The target is a prolamin-like domain-containing protein from Brassiceae, possibly a single domain of it, and the binder is an antibody Fv.

Target sequence: MERKQIKAMFFILTMIMALVCHHQSEAISFVGRLKCVLDIRSVEGCVDAIKKATKGDSRGLDKQCCDAISGLTNDCLPIIFSGGPAIGLLVKAACTHKFDDVN

Starting design: VH: QVQLLESGGKLVKPGGSLRLSCAASGFTSSDPAMIWIRQAPGKGLEWISYINSIIDDIIYADSLMGRFTISRDNAKNSLYLQMNSLRTEDTAVYYCARVEHYRGPYGNYFHYLGHWGQGTLVTVSS VL: DIVMTQSPLSLPVTPGEPASISCRSSQSVLDPNGNYYLEWYLQKPGQSPQLLIYLASNRESGVPDRFSGSGSGTDFTLKISRVEAEDAGVYYCMQRLYAPLTFGGGTKVEIK

Predicted complex (target, then binder):
Amino acid sequence: MERKQIKAMFFILTMIMALVCHHQSEAISFVGRLKCVLDIRSVEGCVDAIKKATKGDSRGLDKQCCDAISGLTNDCLPIIFSGGPAIGLLVKAACTHKFDDVN
Amino acid sequence: QVQLLESGGKLVKPGGSLRLSCAASGFTSSDPAMIWIRQAPGKGLEWISYINSIIDDIIYADSLMGRFTISRDNAKNSLYLQMNSLRTEDTAVYYCARVEHYRGPYGNYFHYLGHWGQGTLVTVSS
Amino acid sequence: DIVMTQSPLSLPVTPGEPASISCRSSQSVLDPNGNYYLEWYLQKPGQSPQLLIYLASNRESGVPDRFSGSGSGTDFTLKISRVEAEDAGVYYCMQRLYAPLTFGGGTKVEIK
Repeated sequence: MERKQIKAMFFILTMIMALVCHHQSEAISFVGRLKCVLDIRSVEGCVDAIKKATKGDSRGLDKQCCDAISGLTNDCLPIIFSGGPAIGLLVKAACTHKFDDVN
Repeated sequence: QVQLLESGGKLVKPGGSLRLSCAASGFTSSDPAMIWIRQAPGKGLEWISYINSIIDDIIYADSLMGRFTISRDNAKNSLYLQMNSLRTEDTAVYYCARVEHYRGPYGNYFHYLGHWGQGTLVTVSS
Repeated sequence: DIVMTQSPLSLPVTPGEPASISCRSSQSVLDPNGNYYLEWYLQKPGQSPQLLIYLASNRESGVPDRFSGSGSGTDFTLKISRVEAEDAGVYYCMQRLYAPLTFGGGTKVEIK
């Protein structure tokens, strides 16, 4: 492939991915926002554990809370983790290390 | 007995500021959200703002143009609305309401505005 | 924004007769689980609004069975099978599937 064709292909793929992400990022419904919160609150101590984990203290993350966090949709992450989606990914990673990283 | 009570409504001049309060009592469980709704004299109902009861999640109606701030104090079981740069069109009765929920038989949640306060009148006039 | 359009604006009714109030949303208020997030409220003179119907057709606790809600898609109806004097007031529909939460313009029910 010529260098111009490769650049054009990457540009087109980038534009397609941006369009797909934009379409998939439609605003969550008001009902969906409340469901995100209720799913987490249904686990005792999980709200407080998330708040502490956002500040770097993951000791409160038990298995039930981590299972609930792993079940959150991508639309829930910016709602539950007000510091942004990167904070949500860090908390999910902490849960993985605590309960799935046996080896 | 469950009760929501708004307070702080009074006469203010255009460009002024005012803070409304909503005291909640008699609730035995934390529901997910609180809402402010207003009603201009002789007019219909207008949603203003939402705040989550547990996490930092807030939405404002675009018509407020960033002039209002919703907040809560969990220790006092209270909801607040700080209103700045008040205009005559902000004249209304202001209600607080609680989003209530229950879990359905398939693990789904149902939500509704089950309790409203009695309202507090804000009059913006020169 | 989802626009909620009510009709009629004013509805005089003879006691004991039925009443019907229409609400139309500018787009669907159906969630993925098959529920319509449409509510009906009654505001009696000098009072705050009170919930009558949630999820289009479910009566709130303490609401008489003469009130019923129905509808699908974007068209919803509140019916009162036999209007009583205490039913006078302004009826509002409201959707809360999407923010901003939006209300219909109201229907004033008057007892003749």

The site is mostly helical, with hydrophobic F30, V31, L34, V37 and L38 lying alongside charged R33 and R41. Binder residues are marked HC (heavy chain) or LC (light chain), and unmarked residues are the target's. Numbering is sequential along each chain. All structures and binding changes are computed, and none is measured. Each design is compared with the parent, the best design so far.

## Design 1: HC D57G

Binding under HC D57G is predicted to be severely impaired. In the parent, this CDR-H2 aspartate forms a salt bridge with target R33 and packs against I79. Glycine can do neither, which may explain the loss, although the variant has no reliable pose to inspect.

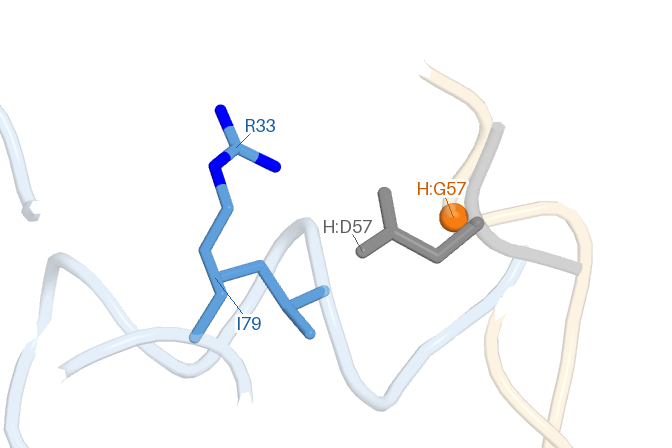
HC D57G near target R33 and I79, with the old side chain gray, the new one orange and target residues blue. The close-ups each come from a single predicted structure, whose polar contacts are dashed; the text counts only contacts that most of the models share.

## Design 2: HC D31A

HC D31A leaves the modelled hold on the target about as it was. The CDR-H1 aspartate has no consistent contact, and alanine only grazes R41. Nearby, HC P32 and HC S53 gain contacts with R41 and HC I54 with I40, while some packing on L34 and V37 disappears. These shifts may cancel, and the parent stays.

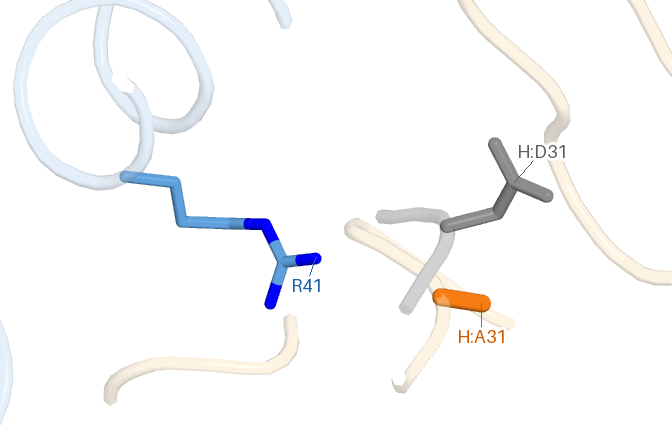
HC D31A beside target R41.

## Design 3: HC Y50F

On this prediction, HC Y50F would make binding weaker. Both rings pack against target F30 and L34 from CDR-H2, so the contacts do not explain the cost of removing the hydroxyl.

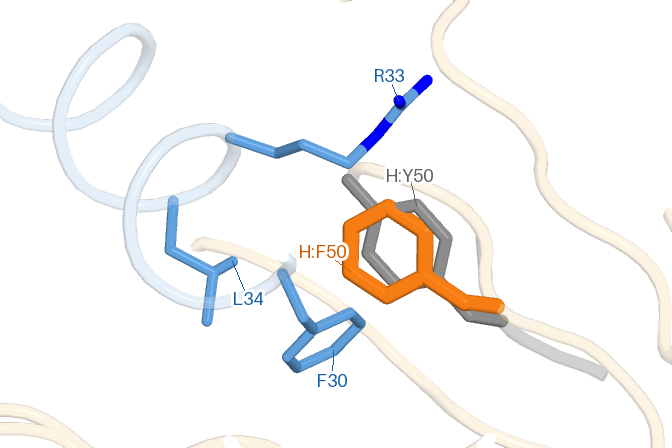
HC Y50F with target F30, R33 and L34.

## Design 4: HC I59Y

Predicted binding under HC I59Y is greatly impaired. The CDR-H2 isoleucine packs against target R33, the salt-bridge partner of HC D57. A larger ring might crowd this arrangement, but the variant's pose is too uncertain to tell.

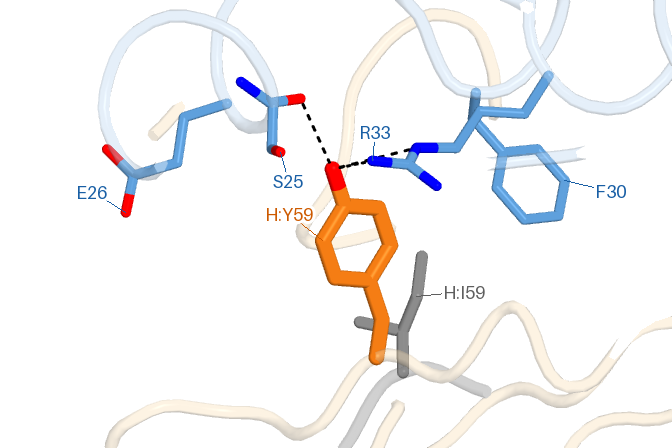
HC I59Y with target S25, E26, F30 and R33.

## Design 5: LC Y98S

LC Y98S leaves the computed hold looser than the parent's. The CDR-L3 tyrosine rests against target S29, whereas serine just brushes F30. Neighbouring LC L97 also loses S29. A new backbone hydrogen bond between HC D31 and R41 apparently cannot offset the thinner packing.

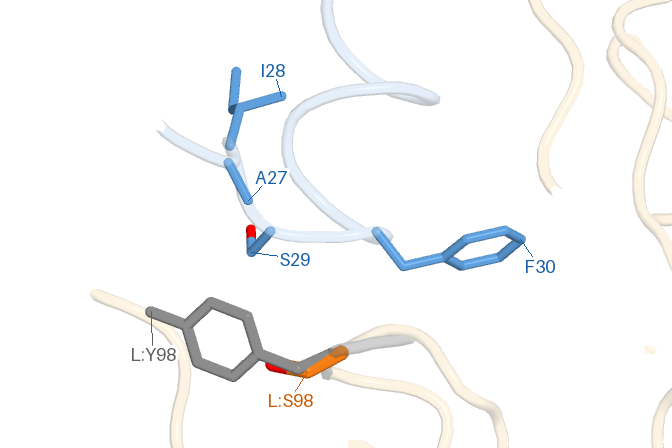
LC Y98S with target A27, I28, S29 and F30.

## Design 6: HC I54Q

On this prediction, HC I54Q would make little difference to binding, so the parent stays. The CDR-H2 isoleucine packs against target V37, R41 and V47. Glutamine keeps only R41 of these, along with the backbone hydrogen bond to K51, suggesting that the two valine contacts are dispensable.

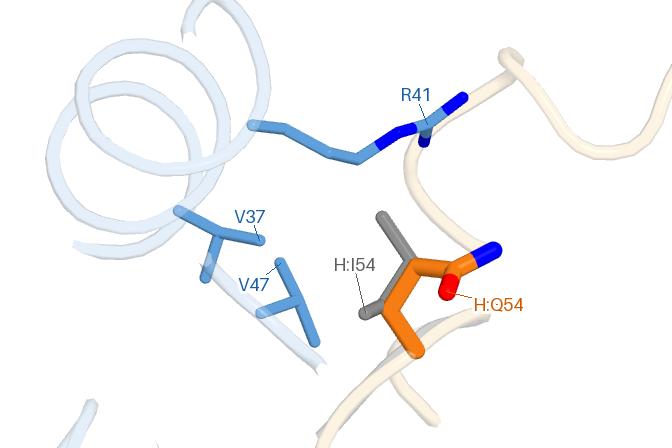
HC I54Q with target V37, R41 and V47.

## Design 7: HC Y50T

Modelled binding under HC Y50T is impaired. Threonine still reaches target F30 but not L34. HC P32 also loses L34, and HC V37 and I79 contacts made by HC I55 with the target go too, despite gains elsewhere at R41 and I28. Since phenylalanine also falls short, both the ring and the hydroxyl of tyrosine may matter.

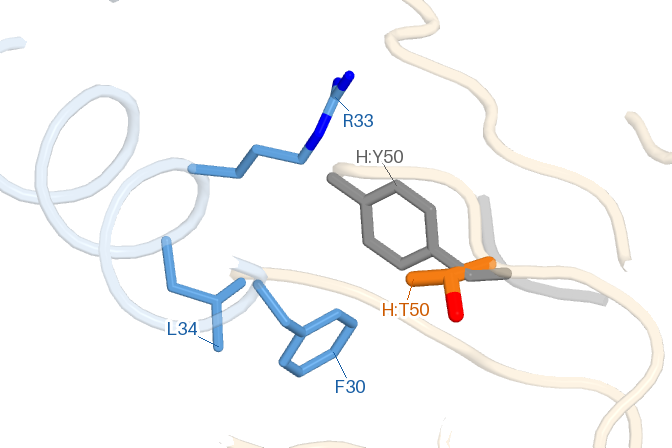
HC Y50T with target F30, R33 and L34.

## Design 8: LC L97R

LC L97R leaves the predicted hold looser than the parent's. The CDR-L3 leucine packs against target S29 and V31 and makes a backbone-to-backbone hydrogen bond with F30. Arginine keeps the bond but loses the packing, plausibly because a long, charged side chain suits the surface around V31 poorly.

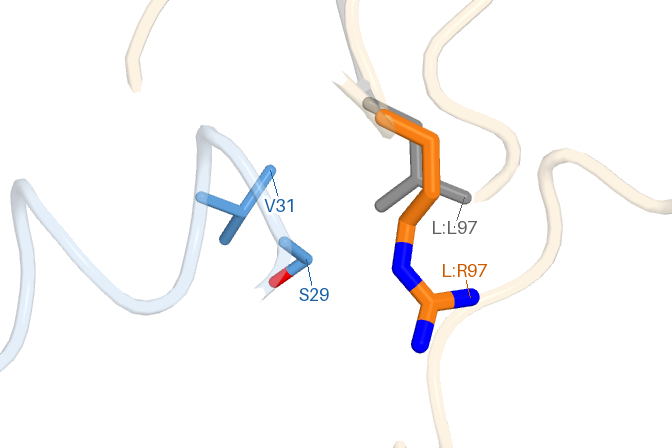
LC L97R with target S29 and V31.

## Design 9: LC L97A

On this prediction, LC L97A would make binding much weaker. The backbone bond to target F30 survives, but the packing on S29 and V31 does not. Alanine is nonpolar yet short, so reach appears to matter too.

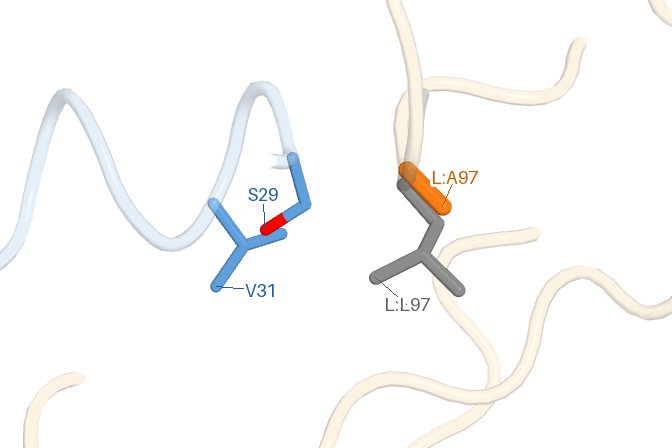
LC L97A with target S29 and V31.

## Design 10: LC L101Y

Binding under LC L101Y is predicted to be sharply impaired. This CDR-L3 leucine packs against target F30. Tyrosine may be too bulky for the space, though no trustworthy pose emerges to confirm it.

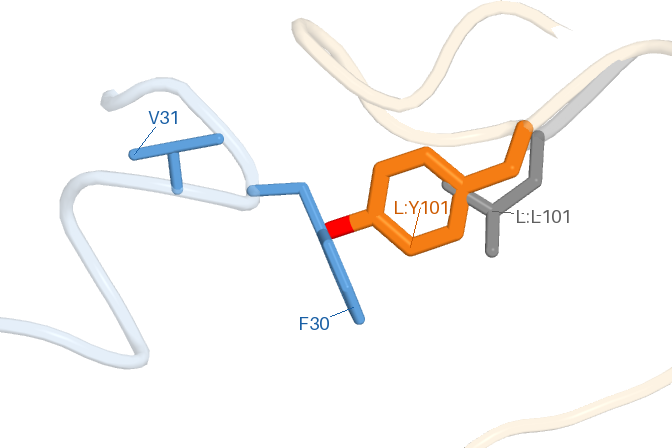
LC L101Y laid onto the parent's pose, with target F30 and V31.

## Design 11: LC L101G

LC L101G leaves the computed hold essentially as it was, and the parent stays. Glycine gives up the leucine's contact with target F30, but HC W47 and LC A99 now pack against that ring. Neighbours seem able to compensate for a missing side chain here, while extra bulk is poorly tolerated.

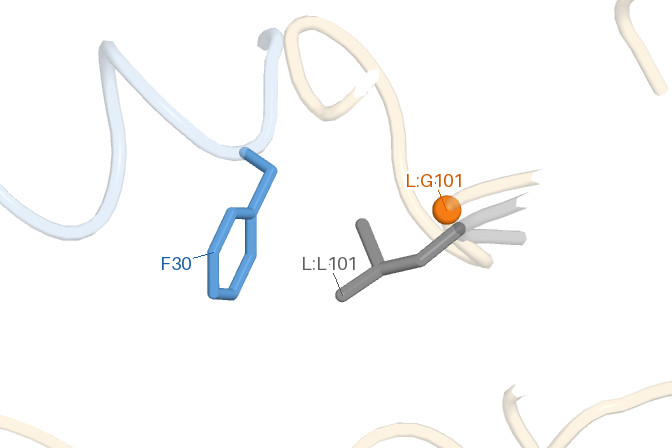
LC L101G beside target F30.

## Design 12: LC L97N

On this prediction, LC L97N would make binding weaker. Asparagine is close to leucine in size, yet it loses target S29 and V31 and keeps only the backbone bond to F30. Size alone seems insufficient.

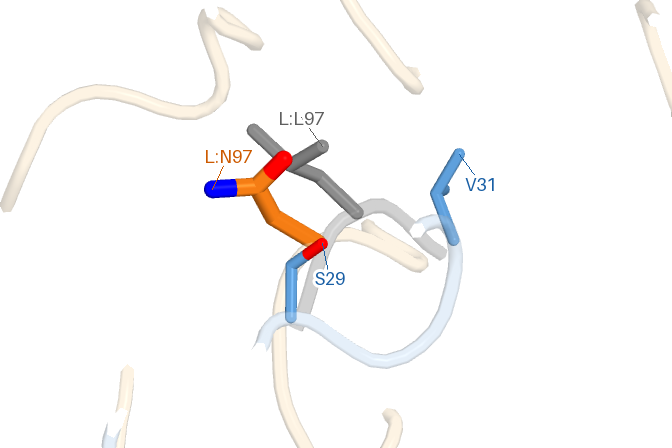
LC L97N with target S29 and V31.

## Design 13: LC L97D

Modelled binding under LC L97D is impaired. Aspartate also retains the bond to target F30 without packing on S29 or V31. Every replacement tried loses that packing, which points to a need for leucine's nonpolar bulk. The contacts do not show why alanine fares worst.

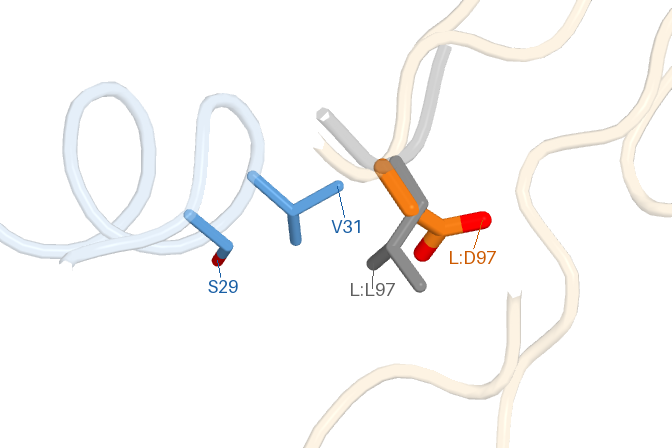
LC L97D with target S29 and V31.

## Design 14: HC H111W

HC H111W leaves the predicted hold looser than the parent's. The CDR-H3 histidine packs against target L34 and L38. Tryptophan keeps L34 and trades L38 for F30 and V31. The larger ring may fit less comfortably, but the contacts alone do not settle this.

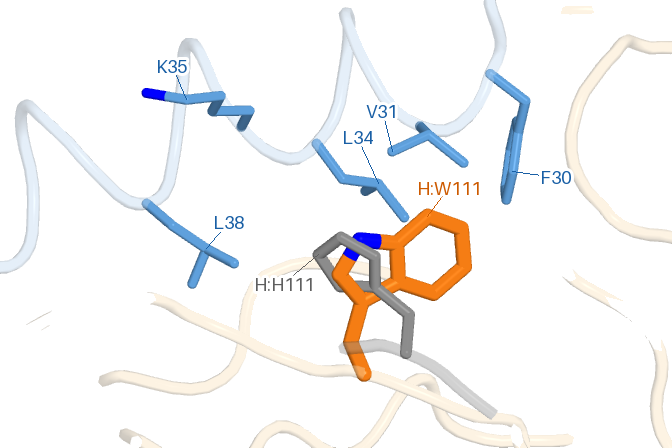
HC H111W with target F30, V31, L34, K35 and L38.

## Design 15: HC I55V

On this prediction, HC I55V would make binding stronger, and it becomes the new parent. The CDR-H2 isoleucine packs against target V37, I79 and I80, which valine touches only lightly. Lighter contact does not itself explain the gain, though losing one carbon could ease a tight fit.

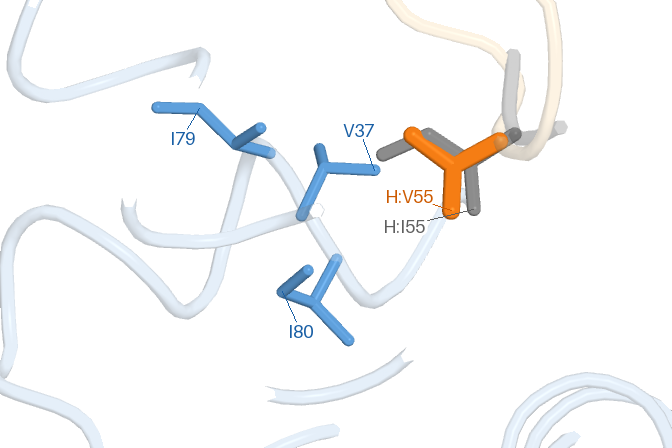
HC I55V with target V37, I79 and I80.

## Design 16: LC Y37W

Predicted binding under LC Y37W is improved over the HC I55V parent, and the mutation is kept. Both aromatics pack against target V31 from CDR-L1. The new contacts arise in CDR-H3, where HC Y109 packs against K35 and hydrogen-bonds to D39. The broader ring may help indirectly by positioning that loop.

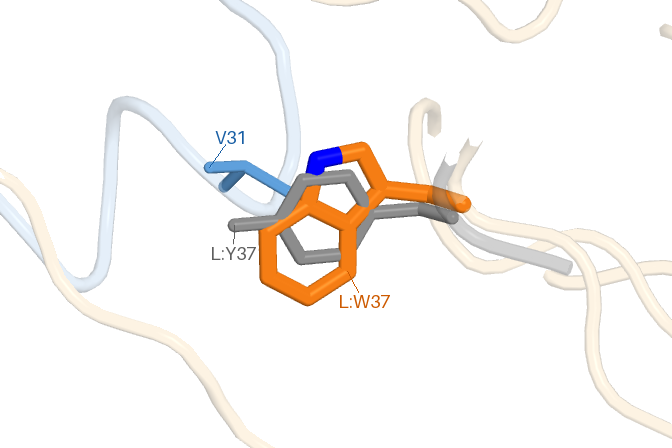
LC Y37W beside target V31.

## Overall result

The best design is HC I55V + LC Y37W. It is predicted to bind far better than the start, with moderate confidence in the modelled interface.

Final design: VH: QVQLLESGGKLVKPGGSLRLSCAASGFTSSDPAMIWIRQAPGKGLEWISYINSIVDDIIYADSLMGRFTISRDNAKNSLYLQMNSLRTEDTAVYYCARVEHYRGPYGNYFHYLGHWGQGTLVTVSS VL: DIVMTQSPLSLPVTPGEPASISCRSSQSVLDPNGNYWLEWYLQKPGQSPQLLIYLASNRESGVPDRFSGSGSGTDFTLKISRVEAEDAGVYYCMQRLYAPLTFGGGTKVEIK

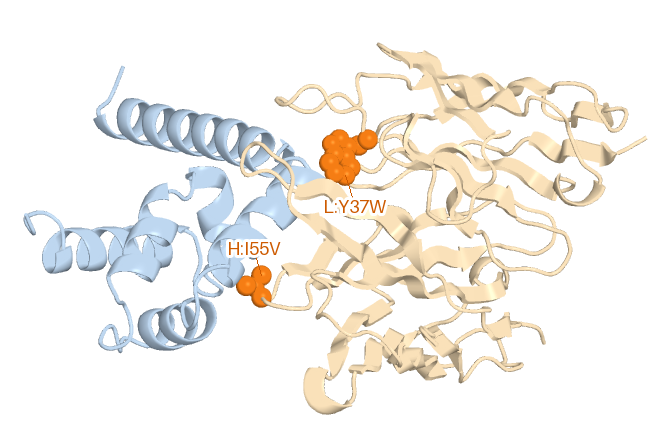
The final complex, with the target pale blue, the binder pale orange and the side chains that differ from the start as orange spheres.

## What the target wants

The predictions favor nonpolar and aromatic cover over the target's surface from S29 to L38. That means leucine at LC 97 and tryptophan at LC 37 against V31, tyrosine at LC 98 beside S29, and tyrosine at HC 50 over F30 and L34. Around target R33, they favor keeping aspartate at HC 57 for the salt bridge and isoleucine at HC 59 for packing. Valine is preferred to isoleucine at HC 55, near V37. HC Y109 adds contacts with K35, L38 and D39, though it is never varied.

HC D31A, HC I54Q and LC L101G are tolerated without predicted benefit. The predictions argue against larger aromatics at HC 59, HC 111 and LC 101, against stripping side chains from HC 57 or LC 98, against replacing HC Y50 even with phenylalanine, and against small, polar or charged residues at LC 97.